The target is a DUF2946 family protein from Gammaproteobacteria.

Target sequence: MEDWVQRALAKWPNVPHLYGWIHLDRRGQWFLQGERVDRPKLIDMMRFNYAADDRGCWFFQNGPQRGYVTLAYTPLVFRVQPGGDLIAHTDQTPMQIRQCYLDSDGSVVLDADLGAGCLDGEDLPWVLEHLDVQGGDSVESAVDAALGLPSGSQTTLRLDWRDRSIAVMRLDANAMPTSLGFEREPQPPEAGA

Starting antibody Fv, with heavy chain (HC) and light chain (LC) each numbered sequentially: VH: EVQLVQSGAEVKKPGSSVKVSCKASGGIFRNQLISWVRQAPGQGLEWMGVIIPIIGLTDYAQKFQGRVTITADESTSTAYMELSSLRSEDTAVYYCAREPVIPKEDQNIYWGQGTLVTVSS VL: NFMLTQPHSVSESPGKTVTISCTRSSGSIGSNEVQWYQQRPGSAPTTVIYRFSERPSGVPDRFSGSIDSSSNSASLTISGLKTEDEADYYCQSYETFENKDVFGGGTKLTVL

Modelled complex:
């Protein structure tokens, strides 16, 4: 163990990991105690050290301490770039999308190799342009029908992304954490979990 | 406006430690990003490390890893920089500097007046 | 990991315009915000430009900051040069991978 690590642990031996101080919204913006952070230095520290533990809780790592993140929706937020590539709020590009989900409000969530991420609402027109329908209905009719399906239902919609055709399933927002393996409100594990 | 007032000049022997203070006023201390920068005689500015008091995060330049410790005391609105195992080449003026963390704060970057640390036998 | 390179010194006459360059060695100059600090002899630095081109309250509008992607540089421009502008000037940016501030070597401005 390096000397500076030992000194950091000695300085912070009883400081628990932070819970409830850091929030990520649906637009990929970072908040500290309810105030939006716009300093690139701090944003970079958070987004480049952002990871999940085996409980599905996402955190920012700095030295021996973790800052656990409260999520408005999903742990990642995606934008569609010109040319159809995706980029996460962490500046990472997903290489694989396993599944697409549609919530009852029309929000789109992608199960990507990077993790689960919602699309920014500004990219919903792009989604509509890249939906295909199995079974001959119009895209408009199939989307309307899909929004009415029970949570967990397969839809007749598929999302074209790159050279892939990705199934679209209906899934309620409150079912996303369990189904996709993430936690919106991380809690300390010894606090009575 | 944020003002930063640092502790006075110090003369130290090689192998000892120095702890420089930086008291902030005029803003919400926990919402500040506090950096430490030094300047050896006739030289440029050299970044040493940073603290964000609200979340207790620190980061240090690789050159100073293992010798520098940056801390903050929110109750007194004071940041500290401690440099150990002092050498003659650590003779410098040590500055603290403040950046805001949130848009509501004054967006300017403020500097302390500097603290001369002289390391001599 | 990048460096910021400034000319060692510049000089110009009162009333004229001077430009101090700050060239980034790798990655785009626009990727990380650039600040400019003025340091008079025996004094602490003060901020004259932050976030590429913003002036703090109290800094005269004859100070301006800009970037140029083709030369991968930032510039501090001082018009209407005054003798009180004689100082060292440092550019500074932020390096993502080590979470550190990167300073240019400084430029000594002489007003003749």
């Amino acid at each position: 163990m390096e000397d500076w690590v030992q000194r950091a642990l000695a300085k912070w031996p009883n400081v628990p990991h932070l819970y409830g101080w850091i929030h990520l919204d649906r637009r990929g913006q970072w908040f500290l105690q309810g105030e939006r952070v716009d300093r690139p230095k701090l944003i970079d520290m958070m987004r480049f050290n952002y990871a999940a533990d085996d409980r599905g809780c996402w955190f920012f790592q700095n030295g021996p301490q973790r800052g656990y993140v409260t999520l408005a929706y999903t742990p990642l937020v995606f934008r569609v770039q010109p040319g159809g590539d995706l980029i996460a709020h962490t500046d990472q590009t997903p290489m694989q999308i396993r599944q697409c989900y549609l919530d009852s409000d029309g929000s789109v969530v992608l199960d990507a190799d990077l993790g689960a991420g919602c699309l920014d609402g500004e990219d919903l027109p792009w989604v509509l342009e890249h939906l295909d329908v199995q079974g001959g209905d119009s895209v408009e009719s199939a989307v309307d029908a899909a929004l009415g399906l029970p949570s967990g239902s397969q839809t007749t919609l598929r999302l074209d992304w790159r050279d892939r055709s990705i199934a679209v399933m209906r899934l309620d927002a409150n079912a996303m954490p369990t189904s996709l393996g993430f936690e919106r409100e991380p809690q300390p594990p010894e606090a009575g979990a | 406006e944020v003002q930063l007032v640092q502790s006075g000049a110090e003369v130290k022997k090689p192998g000892s430690s120095v702890k420089v203070s930086c008291k902030a006023s005029g803003g919400i201390f926990r919402n500040q990003l506090i950096s430490w920068v030094r300047q050896a005689p006739g030289q440029g500015l050299e970044w040493m490390g940073v603290i964000i008091p609200i979340i207790g995060l620190t980061d240090y330049a690789q050159k100073f890893q293992g010798r520098v410790t940056i801390t903050a005391d929110e109750s007194t609105s004071t940041a500290y920089m401690e440099l150990s195992s002092l050498r003659s080449e650590d003779t410098a003026v040590y500055y603290c500097a403040r950046e805001p963390v949130i848009p509501k704060e004054d967006q300017n970057i403020y500097w302390g007046q500097g603290t001369l640390v002289t390391v001599s036998s | 990991n990048f460096m910021l390179t400034q000319p060692h010194s510049v000089s110009e006459s009162p009333g004229k315009t001077v430009t101090i360059s700050c060239t980034r060695s790798s990655g785009s100059i626009g990727s990380n915000e650039v600040q400019w600090y003025q340091q008079r002899p025996g004094s602490a630095p003060t901020t004259v430009i932050y976030r590429f081109s913003e002036r703090p309250s109290g800094v005269p509008d004859r100070f301006s900051g800009s970037i140029d992607s083709s030369s991968n540089s930032a510039s501090l421009t001082i018009s209407g040069l005054k003798t009180e502008d004689e100082a060292d000037y440092y550019c500074q940016s932020y390096e993502t991978f080590e979470n550190k501030d990167v300073f240019g070597g400084g430029t000594k401005l002489t007003v003749l």

All structures and shifts in binding described here are computational predictions, unconfirmed by experiment.

## Variant 1

What does HC Pro100Ser, in CDR-H3, do to the starting design?

Result: Predicted binding is weaker. The proline rests against target Arg39 and makes a backbone hydrogen bond to it. The serine variant cannot be placed reliably on the target, so the cause is unclear. The start remains the working design.

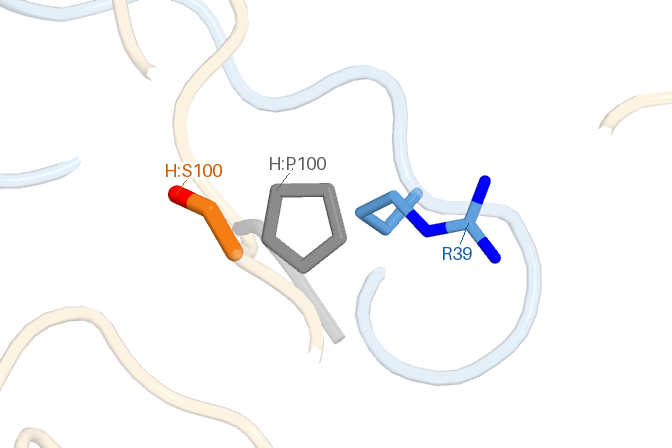
HC Pro100Ser beside target Arg39, with the old side chain gray, the new one orange and the target blue. Dashes in these pictures mark polar contacts in a single prediction; the description keeps to bonds found in a majority of the models.

## Variant 2

How does HC Asn31Phe, in CDR-H1, fare?

Result: It is predicted to boost binding greatly and joins the working design. Asparagine has no consistent partner, whereas phenylalanine lies against target Glu35, plausibly covering its nonpolar stem. The antibody also shifts, trading several CDR-H2 contacts and pairing the backbones of HC Val101 and target Asp38, which may contribute.

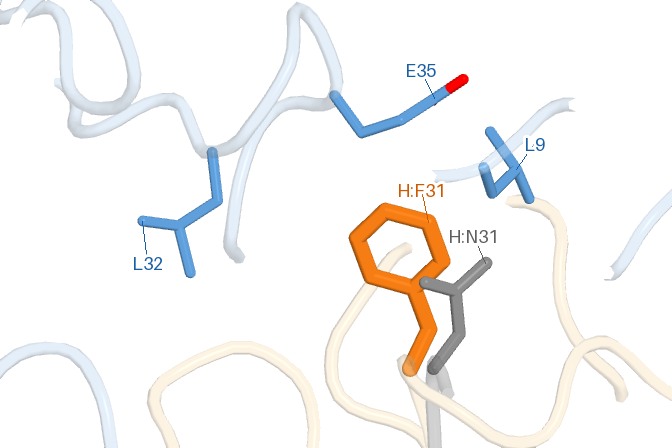
HC Asn31Phe near target Leu9, Leu32 and Glu35, with the old binder overlaid on the new pose.

## Variant 3

What follows when LC Phe97Gly removes a ring from CDR-L3?

Result: Predicted binding is about the same, and phenylalanine stays. Packing against target Phe48 dwindles to glancing contact. A new salt bridge between LC Arg51 and target Asp38 may compensate, or the ring may simply contribute little.

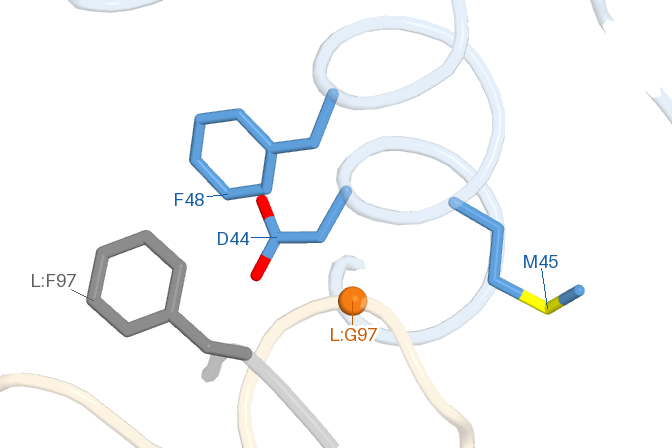
LC Phe97Gly with target Asp44, Met45 and Phe48.

## Variant 4

Does HC Arg30Ile, in CDR-H1, alter predicted binding?

Result: Hardly at all, so the working design stands. Arginine's hydrogen bond to target Gln33 disappears, and isoleucine finds no lasting partner. In the shifted pose, HC Pro100 gains a backbone hydrogen bond to target Arg39. The bond to Gln33 appears dispensable.

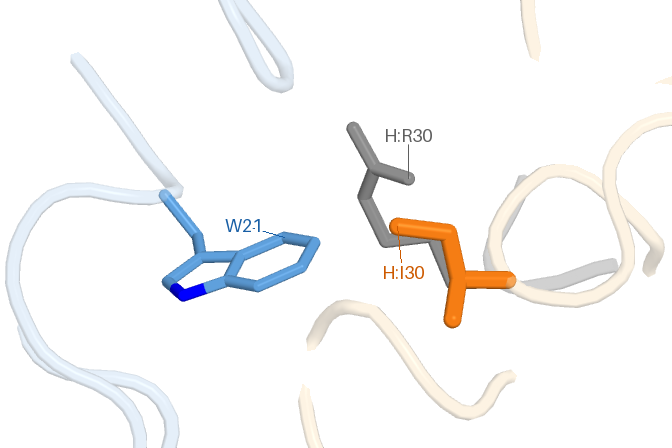
HC Arg30Ile near target Trp21, with the old binder overlaid on the new pose.

## Variant 5

What is the effect of LC Asn99Leu, in CDR-L3?

Result: Predicted binding is much stronger, and the change is carried forward. Asparagine contacts target Met45, while leucine reaches both Met45 and Lys41. A hydrophobic side chain probably suits the methionine and the lysine's carbon chain better than an amide does. The pose also adjusts, bringing HC Phe31 onto target Leu32 and HC Ile55 onto target Leu18.

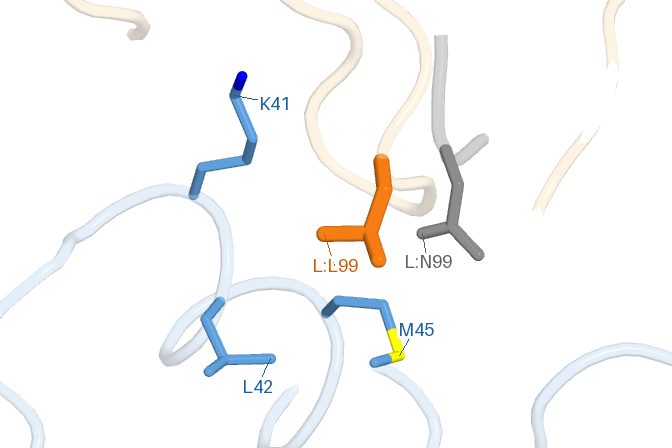
LC Asn99Leu among target Lys41, Leu42 and Met45, with the old binder overlaid on the new pose.

## Variant 6

How do LC Tyr94Asp and LC Phe97Ile perform together in CDR-L3?

Result: The pair is inferior by the score and is dropped. Aspartate keeps tyrosine's contact with target Lys41 and adds a salt bridge. Isoleucine still meets target Phe48, but the backbone hydrogen bond to target Asn49 is lost. The new bridge may not repay the cost of replacing a ring with a charge, although neither change is tested alone.

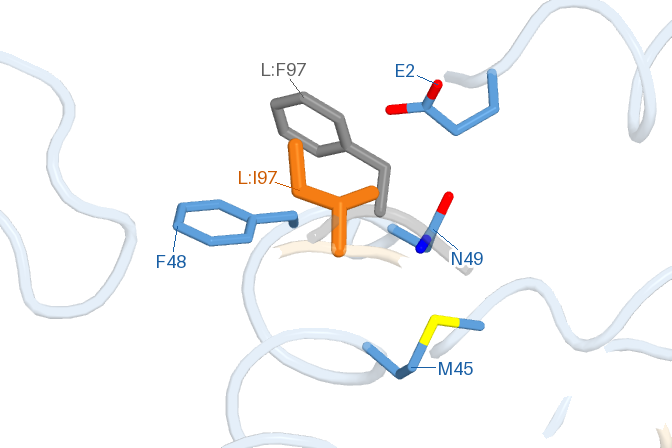
LC Phe97Ile with target Glu2, Met45, Phe48 and Asn49.

## Variant 7

What comes of LC Glu98Thr, also in CDR-L3?

Result: The variant is level by the score and is not adopted. Glutamate only grazes target Met45, and threonine only grazes Lys41 and Met45, suggesting that this position is peripheral.

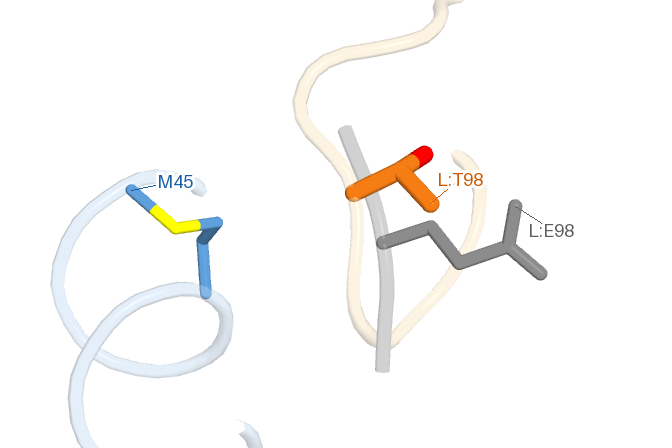
LC Glu98Thr beside target Met45.

## Variant 8

What happens when CDR-H2 receives HC Ile52Leu and HC Ile54Gly?

Result: The variant is superior by the score and becomes the working design. Leucine preserves the contact with target Leu42. Glycine gives up packing against target Trp21, Leu32 and Gln33, but neighboring HC Ile55 now reaches Trp21. Removing bulk may let the loop fit this hydrophobic patch better, though the credit cannot be assigned to either change.

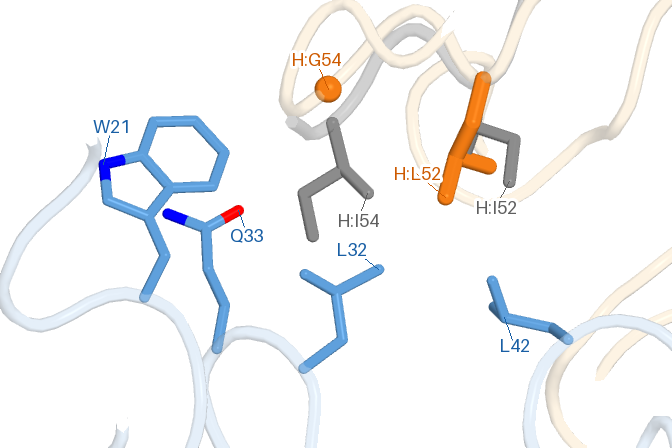
HC Ile54Gly and HC Ile52Leu with target Trp21, Leu32, Gln33 and Leu42.

## Variant 9

How does LC Phe97Gly fare in this working design?

Result: Predicted binding is essentially unchanged, and glycine is not kept. The ring's contact with target Phe48 goes, but the hydrogen bond to target Asn49 survives, as a backbone bond can without a side chain. LC Tyr94 and LC Thr96 gain contacts with target Lys41 and Asp44, respectively.

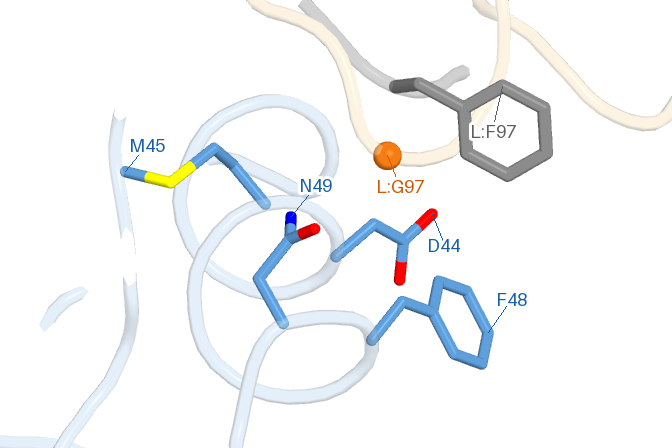
LC Phe97Gly with target Asp44, Met45, Phe48 and Asn49.

## Variant 10

What do HC Glu99Arg, in CDR-H3, and LC Asp101Ser, in CDR-L3, do together?

Result: They are predicted to diminish binding sharply and are discarded. HC Glu99 forms salt bridges with target Arg39 and Lys41, and LC Asp101 also pairs with Lys41. The variant yields no trustworthy structure, but removing two acids and adding a positive charge probably turns attraction into repulsion.

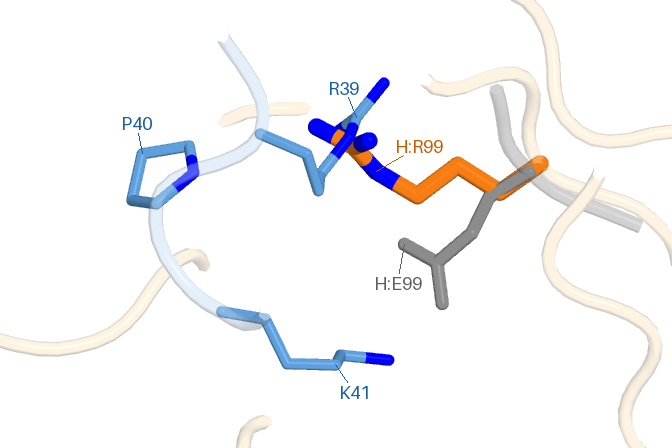
HC Glu99Arg near target Arg39, Pro40 and Lys41, with the variant overlaid on the earlier design's pose.

## Variant 11

Where does LC Glu33Ile, in CDR-L1, combined with LC Phe97Val, rank?

Result: It roughly ties the working design, which stays. Isoleucine retains contact with target Pro40 but loses glutamate's salt bridge to target Arg39. Valine loses the packing on target Phe48 while keeping the backbone bond to Asn49. Neither lost contact seems essential.

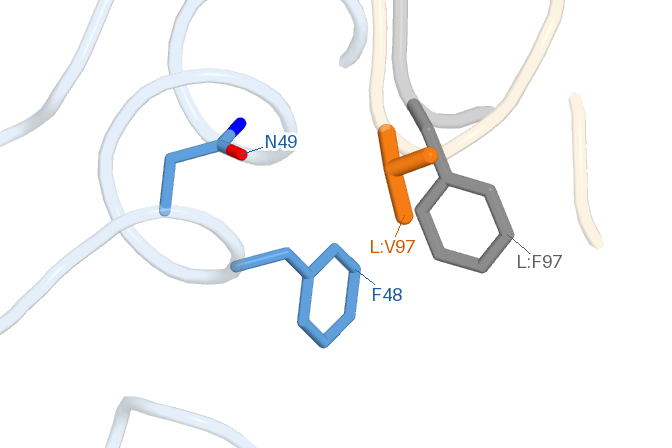
LC Phe97Val with target Phe48 and Asn49.

## Variant 12

What is the outcome of HC Lys104Tyr, in CDR-H3, plus LC Tyr94Ile?

Result: Predicted binding is weaker, so neither is kept. Lysine forms a salt bridge with target Glu35, which the uncharged tyrosine merely brushes. At LC position 94, isoleucine touches target Lys41 but no longer Pro40. Either loss, or both, could be responsible.

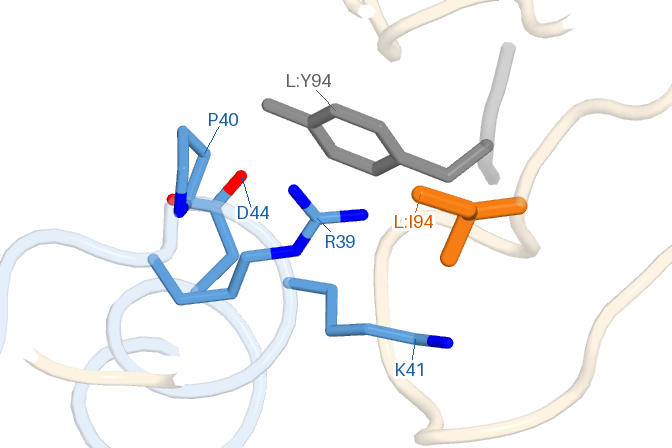
LC Tyr94Ile with target Arg39, Pro40, Lys41 and Asp44.

## Variant 13

How does the design respond to LC Phe97Tyr?

Result: Predicted binding holds steady, and phenylalanine remains. Both residues lie against target Phe48 and make the backbone bond to Asn49, so the added hydroxyl appears to offer nothing new.

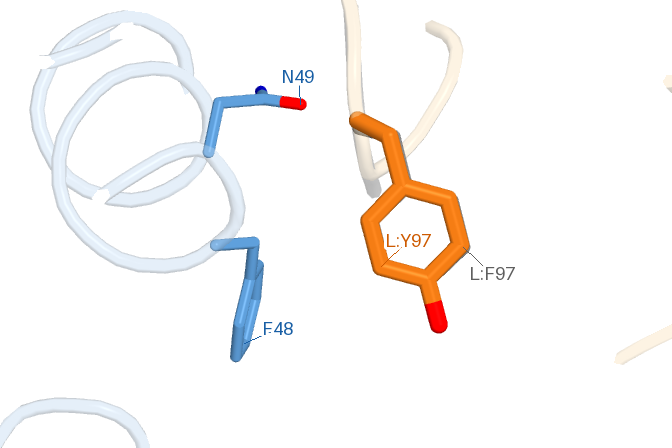
LC Phe97Tyr with target Phe48 and Asn49.

## Variant 14

What follows from pairing HC Arg30Lys with HC Pro103Arg, in CDR-H3?

Result: The pair is comparable by the score and is set aside. Lysine reproduces arginine's contacts with target Gln33. HC Pro103 rests on target Arg36 and Asp38, and its replacement forms a salt bridge to Asp38 while approaching the positive Arg36. Attraction and repulsion may cancel.

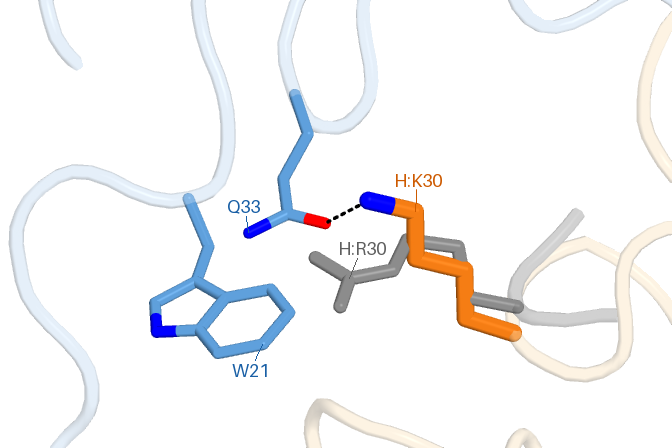
HC Arg30Lys with target Trp21 and Gln33.

## Variant 15

What does HC Pro100Ser do in the current working design?

Result: Predicted binding is about the same, and proline stays. Serine loses the packing and backbone bond to target Arg39, keeping only faint contact. The same change is unfavorable in the starting design, so the contacts acquired since may make the interface less dependent on this proline.

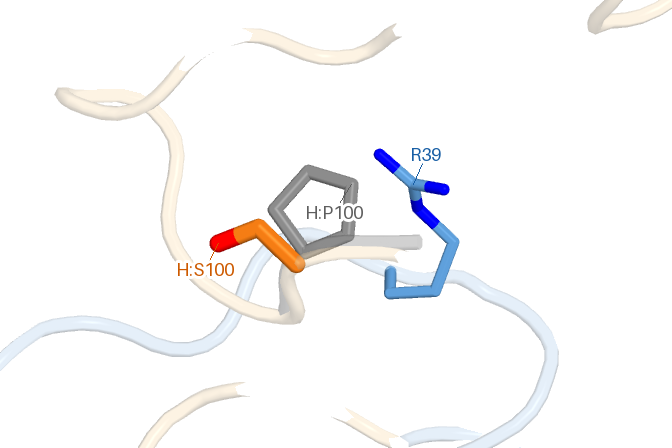
HC Pro100Ser beside target Arg39.

## Variant 16

How does HC Arg30Leu compare with the working design?

Result: The two are about equal by the score, and arginine is retained. Leucine cannot make the hydrogen bond to target Gln33, but it still lies against that residue and also reaches target Trp21. The position seems to accept both charged and hydrophobic side chains.

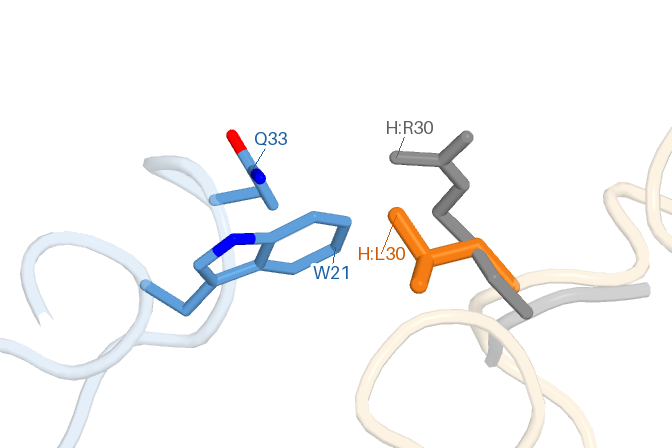
HC Arg30Leu with target Trp21 and Gln33.

## What the predictions favor

The best design is variant 8, which carries HC Asn31Phe, HC Ile52Leu, HC Ile54Gly and LC Asn99Leu. Its predicted binding is far stronger than that of the start.

Final sequence: VH: EVQLVQSGAEVKKPGSSVKVSCKASGGIFRFQLISWVRQAPGQGLEWMGVILPGIGLTDYAQKFQGRVTITADESTSTAYMELSSLRSEDTAVYYCAREPVIPKEDQNIYWGQGTLVTVSS VL: NFMLTQPHSVSESPGKTVTISCTRSSGSIGSNEVQWYQQRPGSAPTTVIYRFSERPSGVPDRFSGSIDSSSNSASLTISGLKTEDEADYYCQSYETFELKDVFGGGTKLTVL

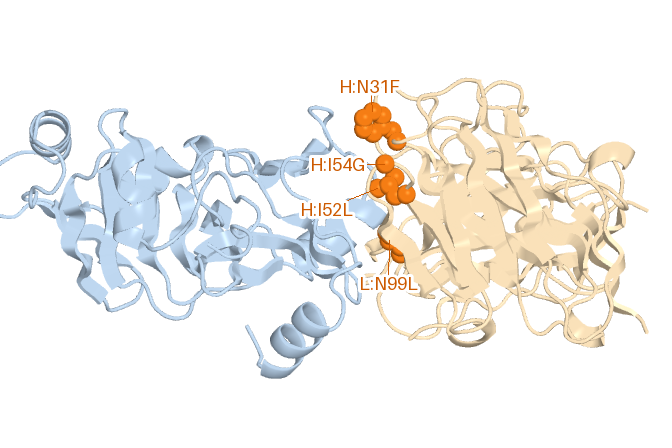
The final complex, with the target pale blue, the binder pale orange and side chains that differ from the start as orange spheres.

The predictions favor hydrophobic packing around a charged center. The largest gains come from an aromatic ring at HC position 31, against target Leu32 and Glu35, and a leucine at LC position 99, against target Lys41, Leu42 and Met45. Aliphatic HC Leu52, Ile55 and Leu57, alongside the small Gly54, cover target Leu18, Trp21, Leu32, Leu42 and Phe60.

At the center, the favored arrangement has acidic HC Glu99 and LC Asp101 facing the basic patch of target Arg39 and Lys41. It also keeps basic HC Lys104 by target Glu35 and aromatic LC Tyr94 over target Pro40 and Lys41. Removing or reversing those charges, or giving up that ring, is best avoided, although the evidence comes only from paired changes. HC position 30 and LC positions 97 and 98 tolerate the single changes tried, with no predicted gain.